Substitutions in a minibinder against phosphoglycerate mutase

The target is phosphoglycerate mutase from Aeromicrobium.

Target sequence: MILWVRHGQSTWNVLDRLQGHELSPPLTDLGREQAQHAAETLAGRGVVRLLSSPATRALETAQIIGAHLGLEVEVEPMLLEKGLDESYPDVLTRVQHVLDRRDPDHTVAVSHGDTIGLAVGLLSGRRPEPAANGSVTSVDPSTREISVELPPR

Starting binder sequence: SDEEMVARIEEAYAKNPSDAELKTMARILGEQGKEAMKAGDKSPAAKAIPERMMDTLIIVFFEIRRRFEAQQ

Modelled complex:
């Protein structure tokens, strides 16, 4: 089971700007706090692999998690946010490549709102509520139940 | 129309589609969903169509994957 983490708040989240494939917006101070809480939430779950979108906001989130869990960050371009010219089936297709990686269990994937929404949709059969910054989402493979753990802020 | 296309896909989905038919539905929904969003129609009825297409796309992709997993 993959644990899906939406990156912490970025500077463009504060501005309510769509980020798409834009790589540069960094985390805010709140975004770093959210990443620290996500790391605490993930501790003790036997996580052995930490994947991240290449966007700075996701990498910074993943680096905070990795430091806490003692894991190196693996960059996975297929975790990028939906691009402006990218179709929903294109995102669903690249999400399936992530799901088909060997030993997907005990994996954390740091990604973005639209990509996580489509991934959770693919796994559960229904469209989820939008993921909050710093949230941890999983889908039970036997029940298809969605679990969401939110940061305090 | 996009509404008629979605309705026909929903109806066909209810009739236990083949693997090939599911893949065709996914392609059509993806292509038409992208075009509907570009058109930018702001009416309340027009906003309901992209969401309905998205829900249908998710269900179609879920079923394709479920069948693939069942074959493993």

Every structure and outcome described here is computed, and none has been confirmed by experiment.

Problem: Good or bad for predicted binding: F61M?

Solution: Neither good nor bad. Phe61, in the binder's third helix, rests against target Pro89 and Leu92. Methionine keeps Leu92 and loses Pro89, so a flexible nonpolar chain seems an adequate stand-in for the ring. The starting design remains the parent sequence, the best so far and the basis for the next variant.

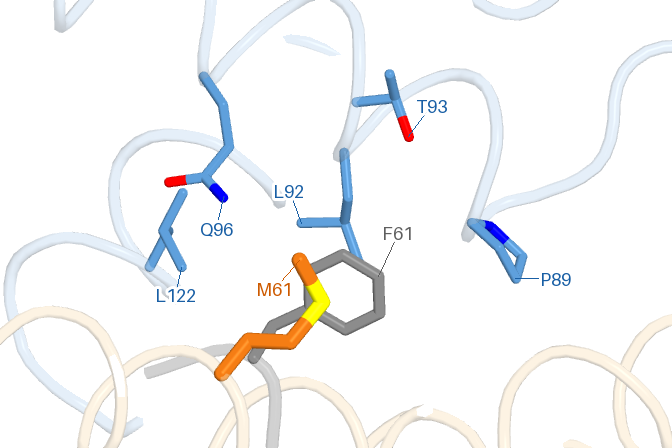
F61M beside target Pro89 and Leu92, with the old side chain in gray, the new one in orange and target residues in blue. In every panel, a dashed line is a polar contact in that particular model; the text follows the consensus of the predictions, so the two can differ.

Problem: Is the F62I variant predicted to retain less affinity than the parent sequence?

Solution: Yes, far less. Phe62, also in the third helix, lies across target Leu123, Ser124, Gly125 and Arg144. With isoleucine, the binder cannot be placed reliably on the target. A side chain that branches next to the backbone may fit this site poorly. Phe62 stays.

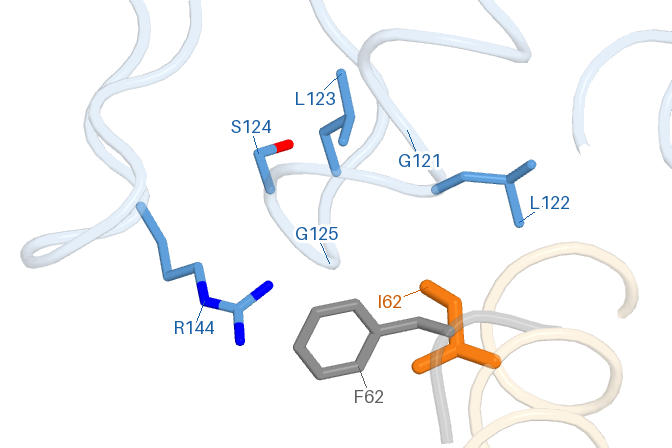
F62I with target Leu123, Ser124, Gly125 and Arg144.

Problem: Is the I59H variant a gain or a loss for modelled binding?

Solution: Seemingly neither. Isoleucine and histidine at this third-helix position both only graze target Gly125, which may be why the change in polarity matters little. The parent sequence is unchanged.

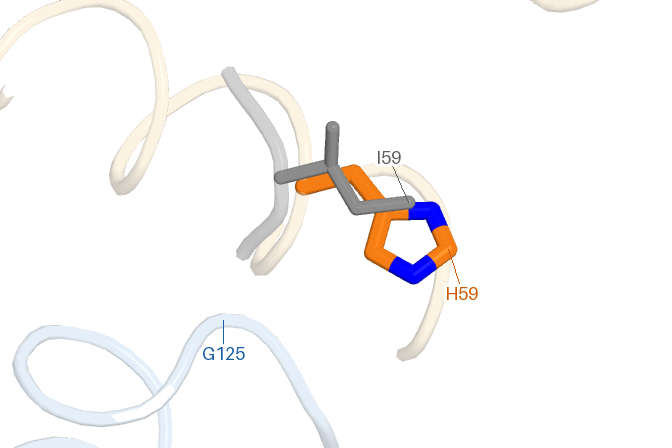
I59H beside target Gly125.

Problem: What happens to predicted affinity when M37E is introduced into the binder?

Solution: It rises. Met37, in the binder's second helix, scarcely reaches target Tyr88, whereas glutamate forms a salt bridge with target Lys82. The gain probably comes from giving an underused position a charge that complements the target's loop. M37E is carried forward.

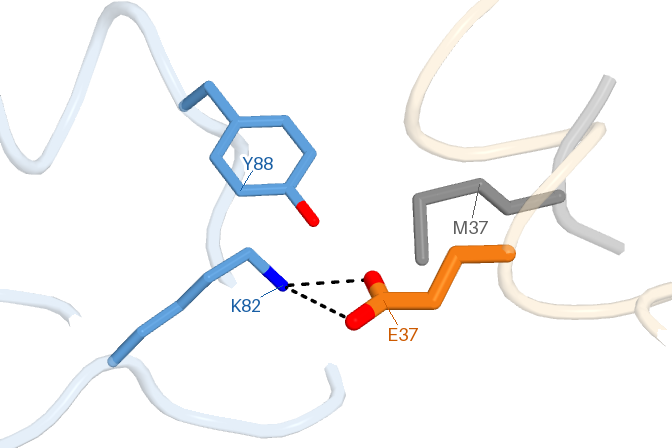
M37E with target Lys82 and Tyr88.

Problem: What is the computed effect of L57Y on binding?

Solution: Strongly negative. Leu57, in the binder's third helix, nestles against target Tyr88, Pro89 and Leu92, and the tyrosine variant yields no trustworthy complex. This largely nonpolar patch may lack room for a rigid ring tipped with a hydroxyl. Leu57 stays.

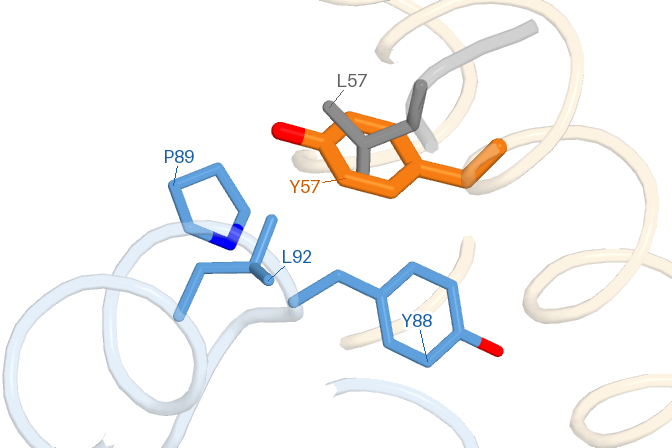
L57Y with target Tyr88, Pro89 and Leu92.

Problem: Good or bad for predicted binding: K34D+L57W+I58L?

Solution: Very bad. In the parent sequence, second-helix Lys34 hydrogen-bonds to the backbone of target Asp85 and touches Ser87. Binder Leu57 occupies its nonpolar patch, and binder Ile58 meets target Gly121 and the loop from Gly125 to Arg127. The variant has no dependable bound arrangement. Crowding by tryptophan would agree with L57Y, but the charge reversal at 34 or the reshaping at 58 could also be responsible. None is kept.

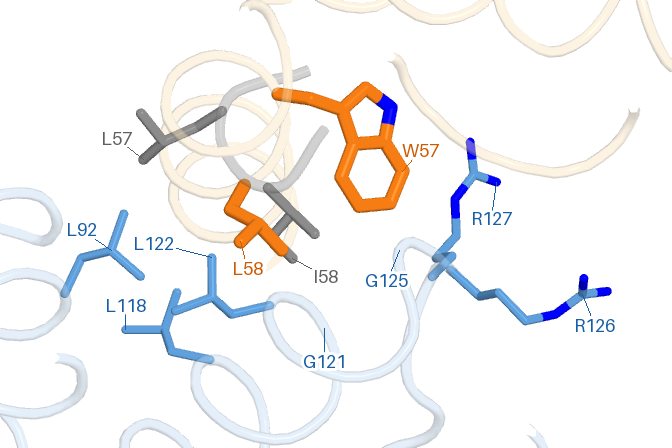
I58L and L57W with target Leu92, Gly121, Gly125 and Arg127.

Problem: Is the F62T variant expected to retain less affinity than the parent sequence?

Solution: Yes, much less. The ring that covers target Leu123 to Gly125 and Arg144 is gone, and the binder's placement becomes uncertain. Threonine is polar and isoleucine is not, but both branch at the beta carbon, which helices tend to disfavor, so their shared shape may be the trouble. Phe62 again stays.

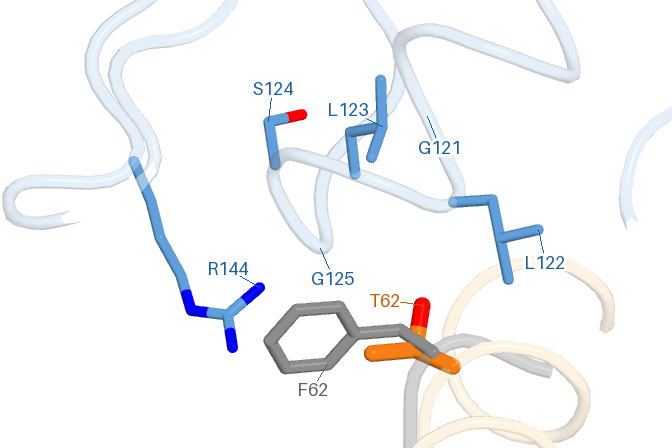
F62T with target Leu123, Ser124, Gly125 and Arg144.

Problem: Is the K34F+F61M+F62L variant a gain or a loss for modelled binding?

Solution: Seemingly a large loss. The binder gives up the amine that bonds to target Asp85, the ring against Pro89 and Leu92, and the ring against Leu123 to Gly125. No reliable complex emerges to show new contacts. F61M was harmless alone, so suspicion falls on K34F, F62L or the combination. The parent sequence stands.

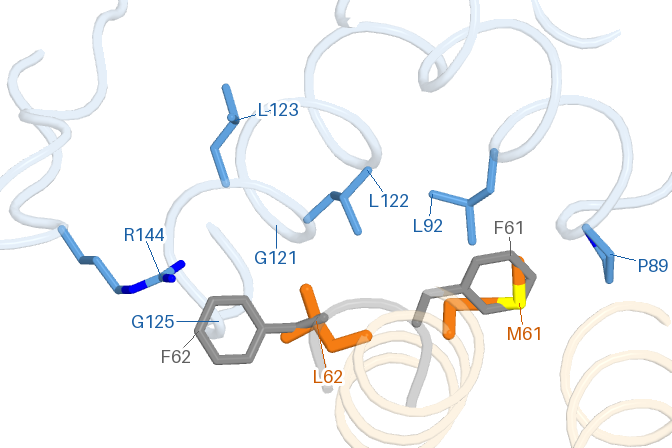
F62L and F61M with target Pro89, Leu92, Leu123 and Arg144.

Problem: What happens to predicted affinity when I59L is introduced?

Solution: It rises sharply. Leucine, like isoleucine, only brushes target Gly125, so its own contacts do not explain the result. Elsewhere, binder Ile49 now meets target Tyr88, and binder Glu51 forms a salt bridge with target Arg127. Leucine favors a helix more than isoleucine or histidine does, and may help seat the third helix. I59L joins the parent sequence.

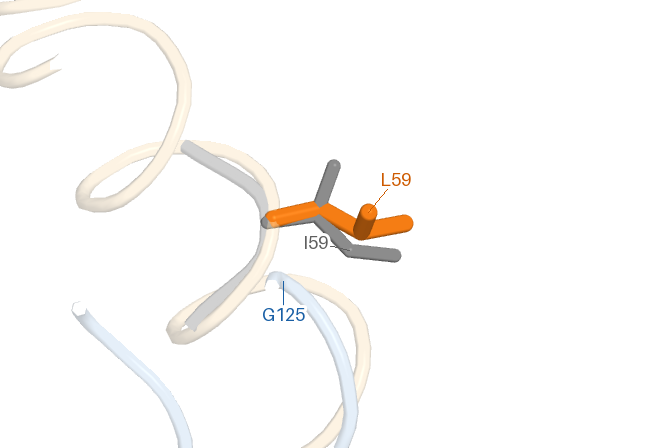
I59L beside target Gly125.

Problem: What is the computed effect of I49N on binding?

Solution: Strongly negative. Ile49, early in the binder's third helix, leans on target Tyr88, while asparagine makes no lasting contact with the target. Losing nonpolar surface against that ring is a plausible cause, and asparagine may also weaken the helix. Ile49 is retained.

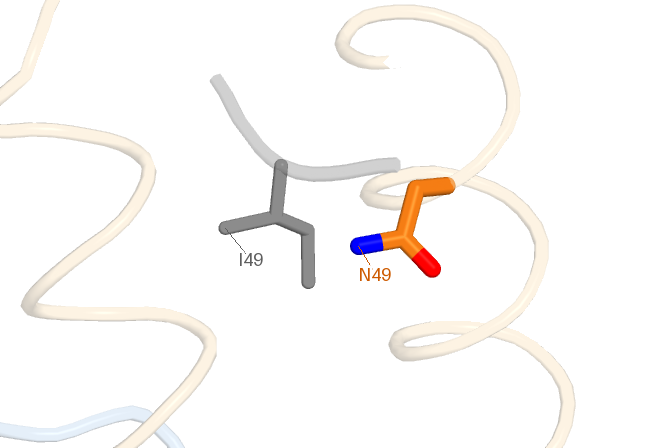
I49N, with the old binder superimposed on the new pose.

Problem: Good or bad for predicted binding: E51D+F61A+F62S?

Solution: Good. Binder Asp51 keeps the salt bridge to target Arg127, though not glutamate's packing against it. Binder Ala61 gives up the ring's close fit with target Pro89 and Leu92. Binder Ser62 trades broad ring contact for hydrogen bonds to target Arg144 and the backbone of Leu122 and Gly125. Binder Lys34 also gains a salt bridge with target Asp90. The new polar bonds may offset the lost rings, but no single substitution can be credited. All three are carried forward.

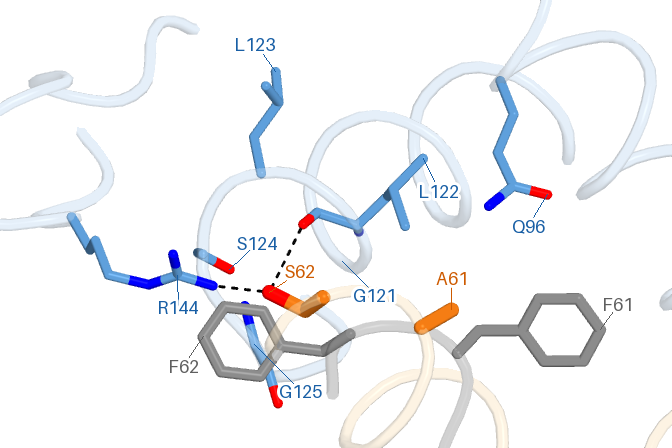
F62S and F61A with target Gln96, Leu122, Gly125 and Arg144.

Problem: Is the P50I+S62F variant predicted to retain less affinity than the parent sequence?

Solution: No, it holds more. Binder Phe62 replaces serine's hydrogen bonds with packing along target Leu122 to Gly125 and Arg144, and binder Glu69 gains a salt bridge to that arginine. Neither proline nor isoleucine at binder position 50 steadily touches the target, and neighboring Ile49 loses its contacts with target Tyr88 and Pro89. The gain could reflect the restored ring, a more regular third helix without proline, or both. Both substitutions are kept.

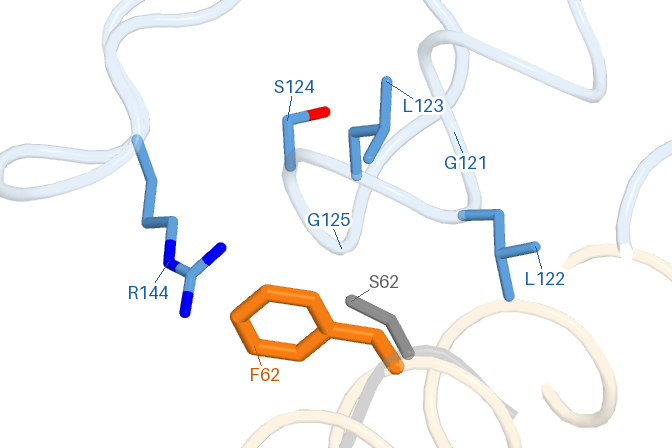
S62F with target Leu122 to Gly125 and Arg144.

Problem: Is the G33F+M54N+F62L variant a gain or a loss for modelled binding?

Solution: Seemingly a heavy loss. In the parent sequence, second-helix Gly33 lies just within reach of target Pro89, third-helix Met54 presses on target Tyr88 and Pro89, and Phe62 covers its usual site. The variant cannot be positioned with confidence. Added bulk at 33, polarity at 54 and the missing ring at 62 are all possible causes. F62L has now appeared in two poor variants, but never alone. None is adopted.

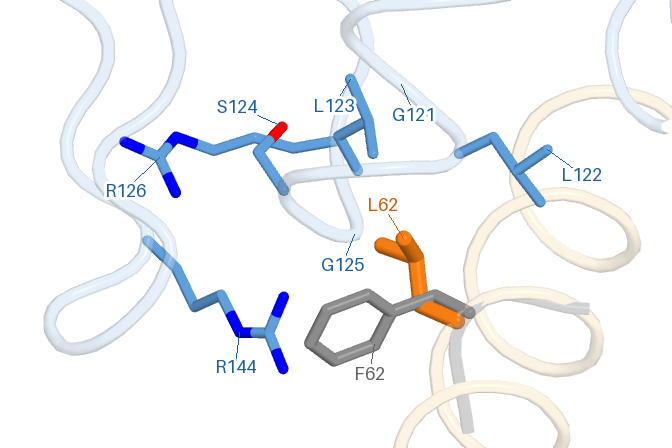
F62L with target Leu122 to Gly125 and Arg144, the variant superimposed on the earlier design's pose.

Problem: What happens to predicted affinity when D55Y+A61M+F68R is introduced?

Solution: It rises. All three sit in the binder's third helix. Tyr55 exchanges aspartate's salt bridge with target Arg127 for packing against Arg126 and Arg127, whose flat charged groups generally suit aromatic rings. Binder Met61 reaches target Leu92, Gln96 and Leu122, where alanine only skimmed Leu122. Binder Arg68 pairs with target Asp100, whereas phenylalanine had no steady partner. Binder Ile50 also comes to rest on target Tyr88. Each change looks reasonable, but their shares cannot be separated. All three enter the parent sequence.

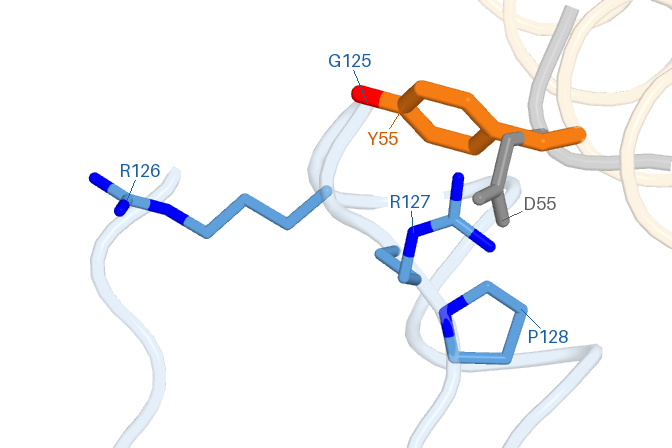
D55Y with target Arg126 and Arg127.

Problem: What is the computed effect of R66K on binding?

Solution: Neutral. Arginine and lysine at this third-helix position both make only glancing contact with target Arg144. Keeping the same charge at the edge of the interface probably changes little. Arg66 stays in the binder.

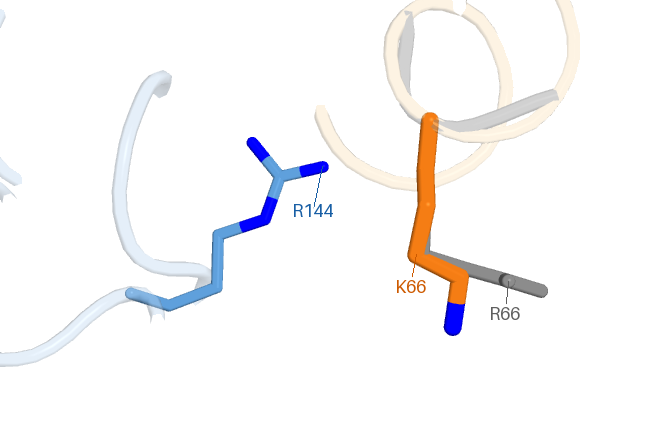
R66K beside target Arg144.

Problem: Good or bad for predicted binding: D51T?

Solution: Neither. In this parent sequence, Asp51 no longer bridges to target Arg127 and merely grazes target Tyr88. Threonine is just as marginally in touch with target Arg127, so there seems to be little to lose or gain. Asp51 is retained.

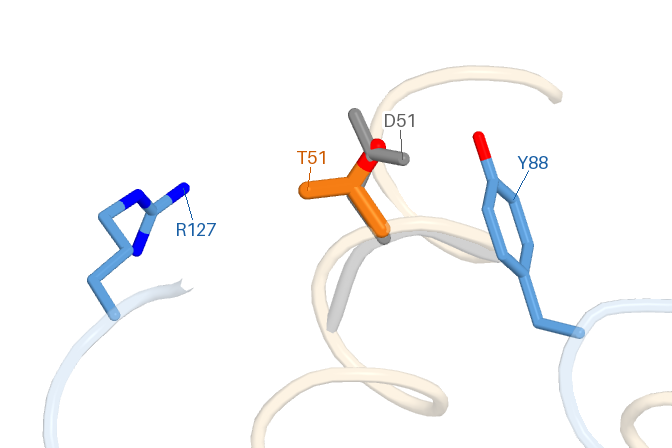
D51T with target Tyr88 and Arg127.

The best design overall is the one produced by D55Y+A61M+F68R. It differs from the start by M37E+P50I+E51D+D55Y+I59L+F61M+F68R and is predicted to bind far better, with a confidently modelled interface.

Final binder sequence: SDEEMVARIEEAYAKNPSDAELKTMARILGEQGKEAEKAGDKSPAAKAIIDRMMYTLILVMFEIRRRREAQQ

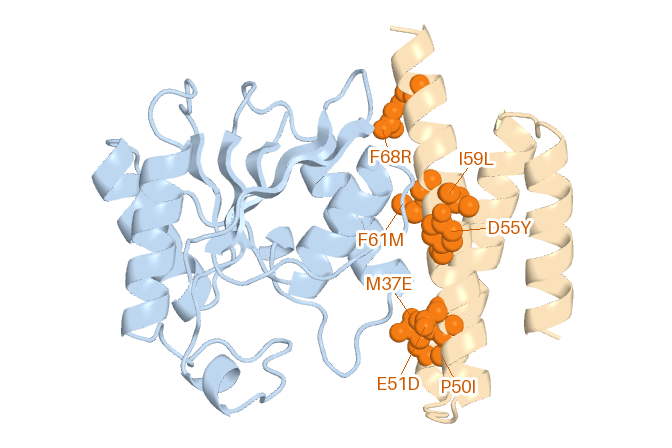
The whole final complex, with the target in pale blue, the binder in pale orange and side chains that differ from the start as orange spheres.

Against this target, the predictions favor a third helix with a nonpolar center. Binder Ile50 and Met54 cover target Tyr88, while binder Leu57, Ile58 and Met61 gather around target Leu92. Position 61 accepts methionine or phenylalanine. Binder Tyr55 lies against target Arg126 and Arg127, and binder Phe62 against target Leu123 to Gly125 and Arg144, although a hydrogen-bonding serine serves at 62 in one combination. Leucine is favored at binder position 59 despite hardly meeting the target.

Around that center, the predictions favor complementary charges. Binder Lys34 and Glu37 pair with target Asp90 and Lys82 respectively, binder Arg65 and Arg68 with target Asp100, and binder Glu69 with target Arg144. In the binder, they argue against tyrosine at 57, isoleucine or threonine at 62, and asparagine at 49. Tryptophan at 57, leucine at 58 or 62, asparagine at 54, phenylalanine at 33 and replacements for Lys34 also call for caution, though these fare poorly in combinations and are untested alone.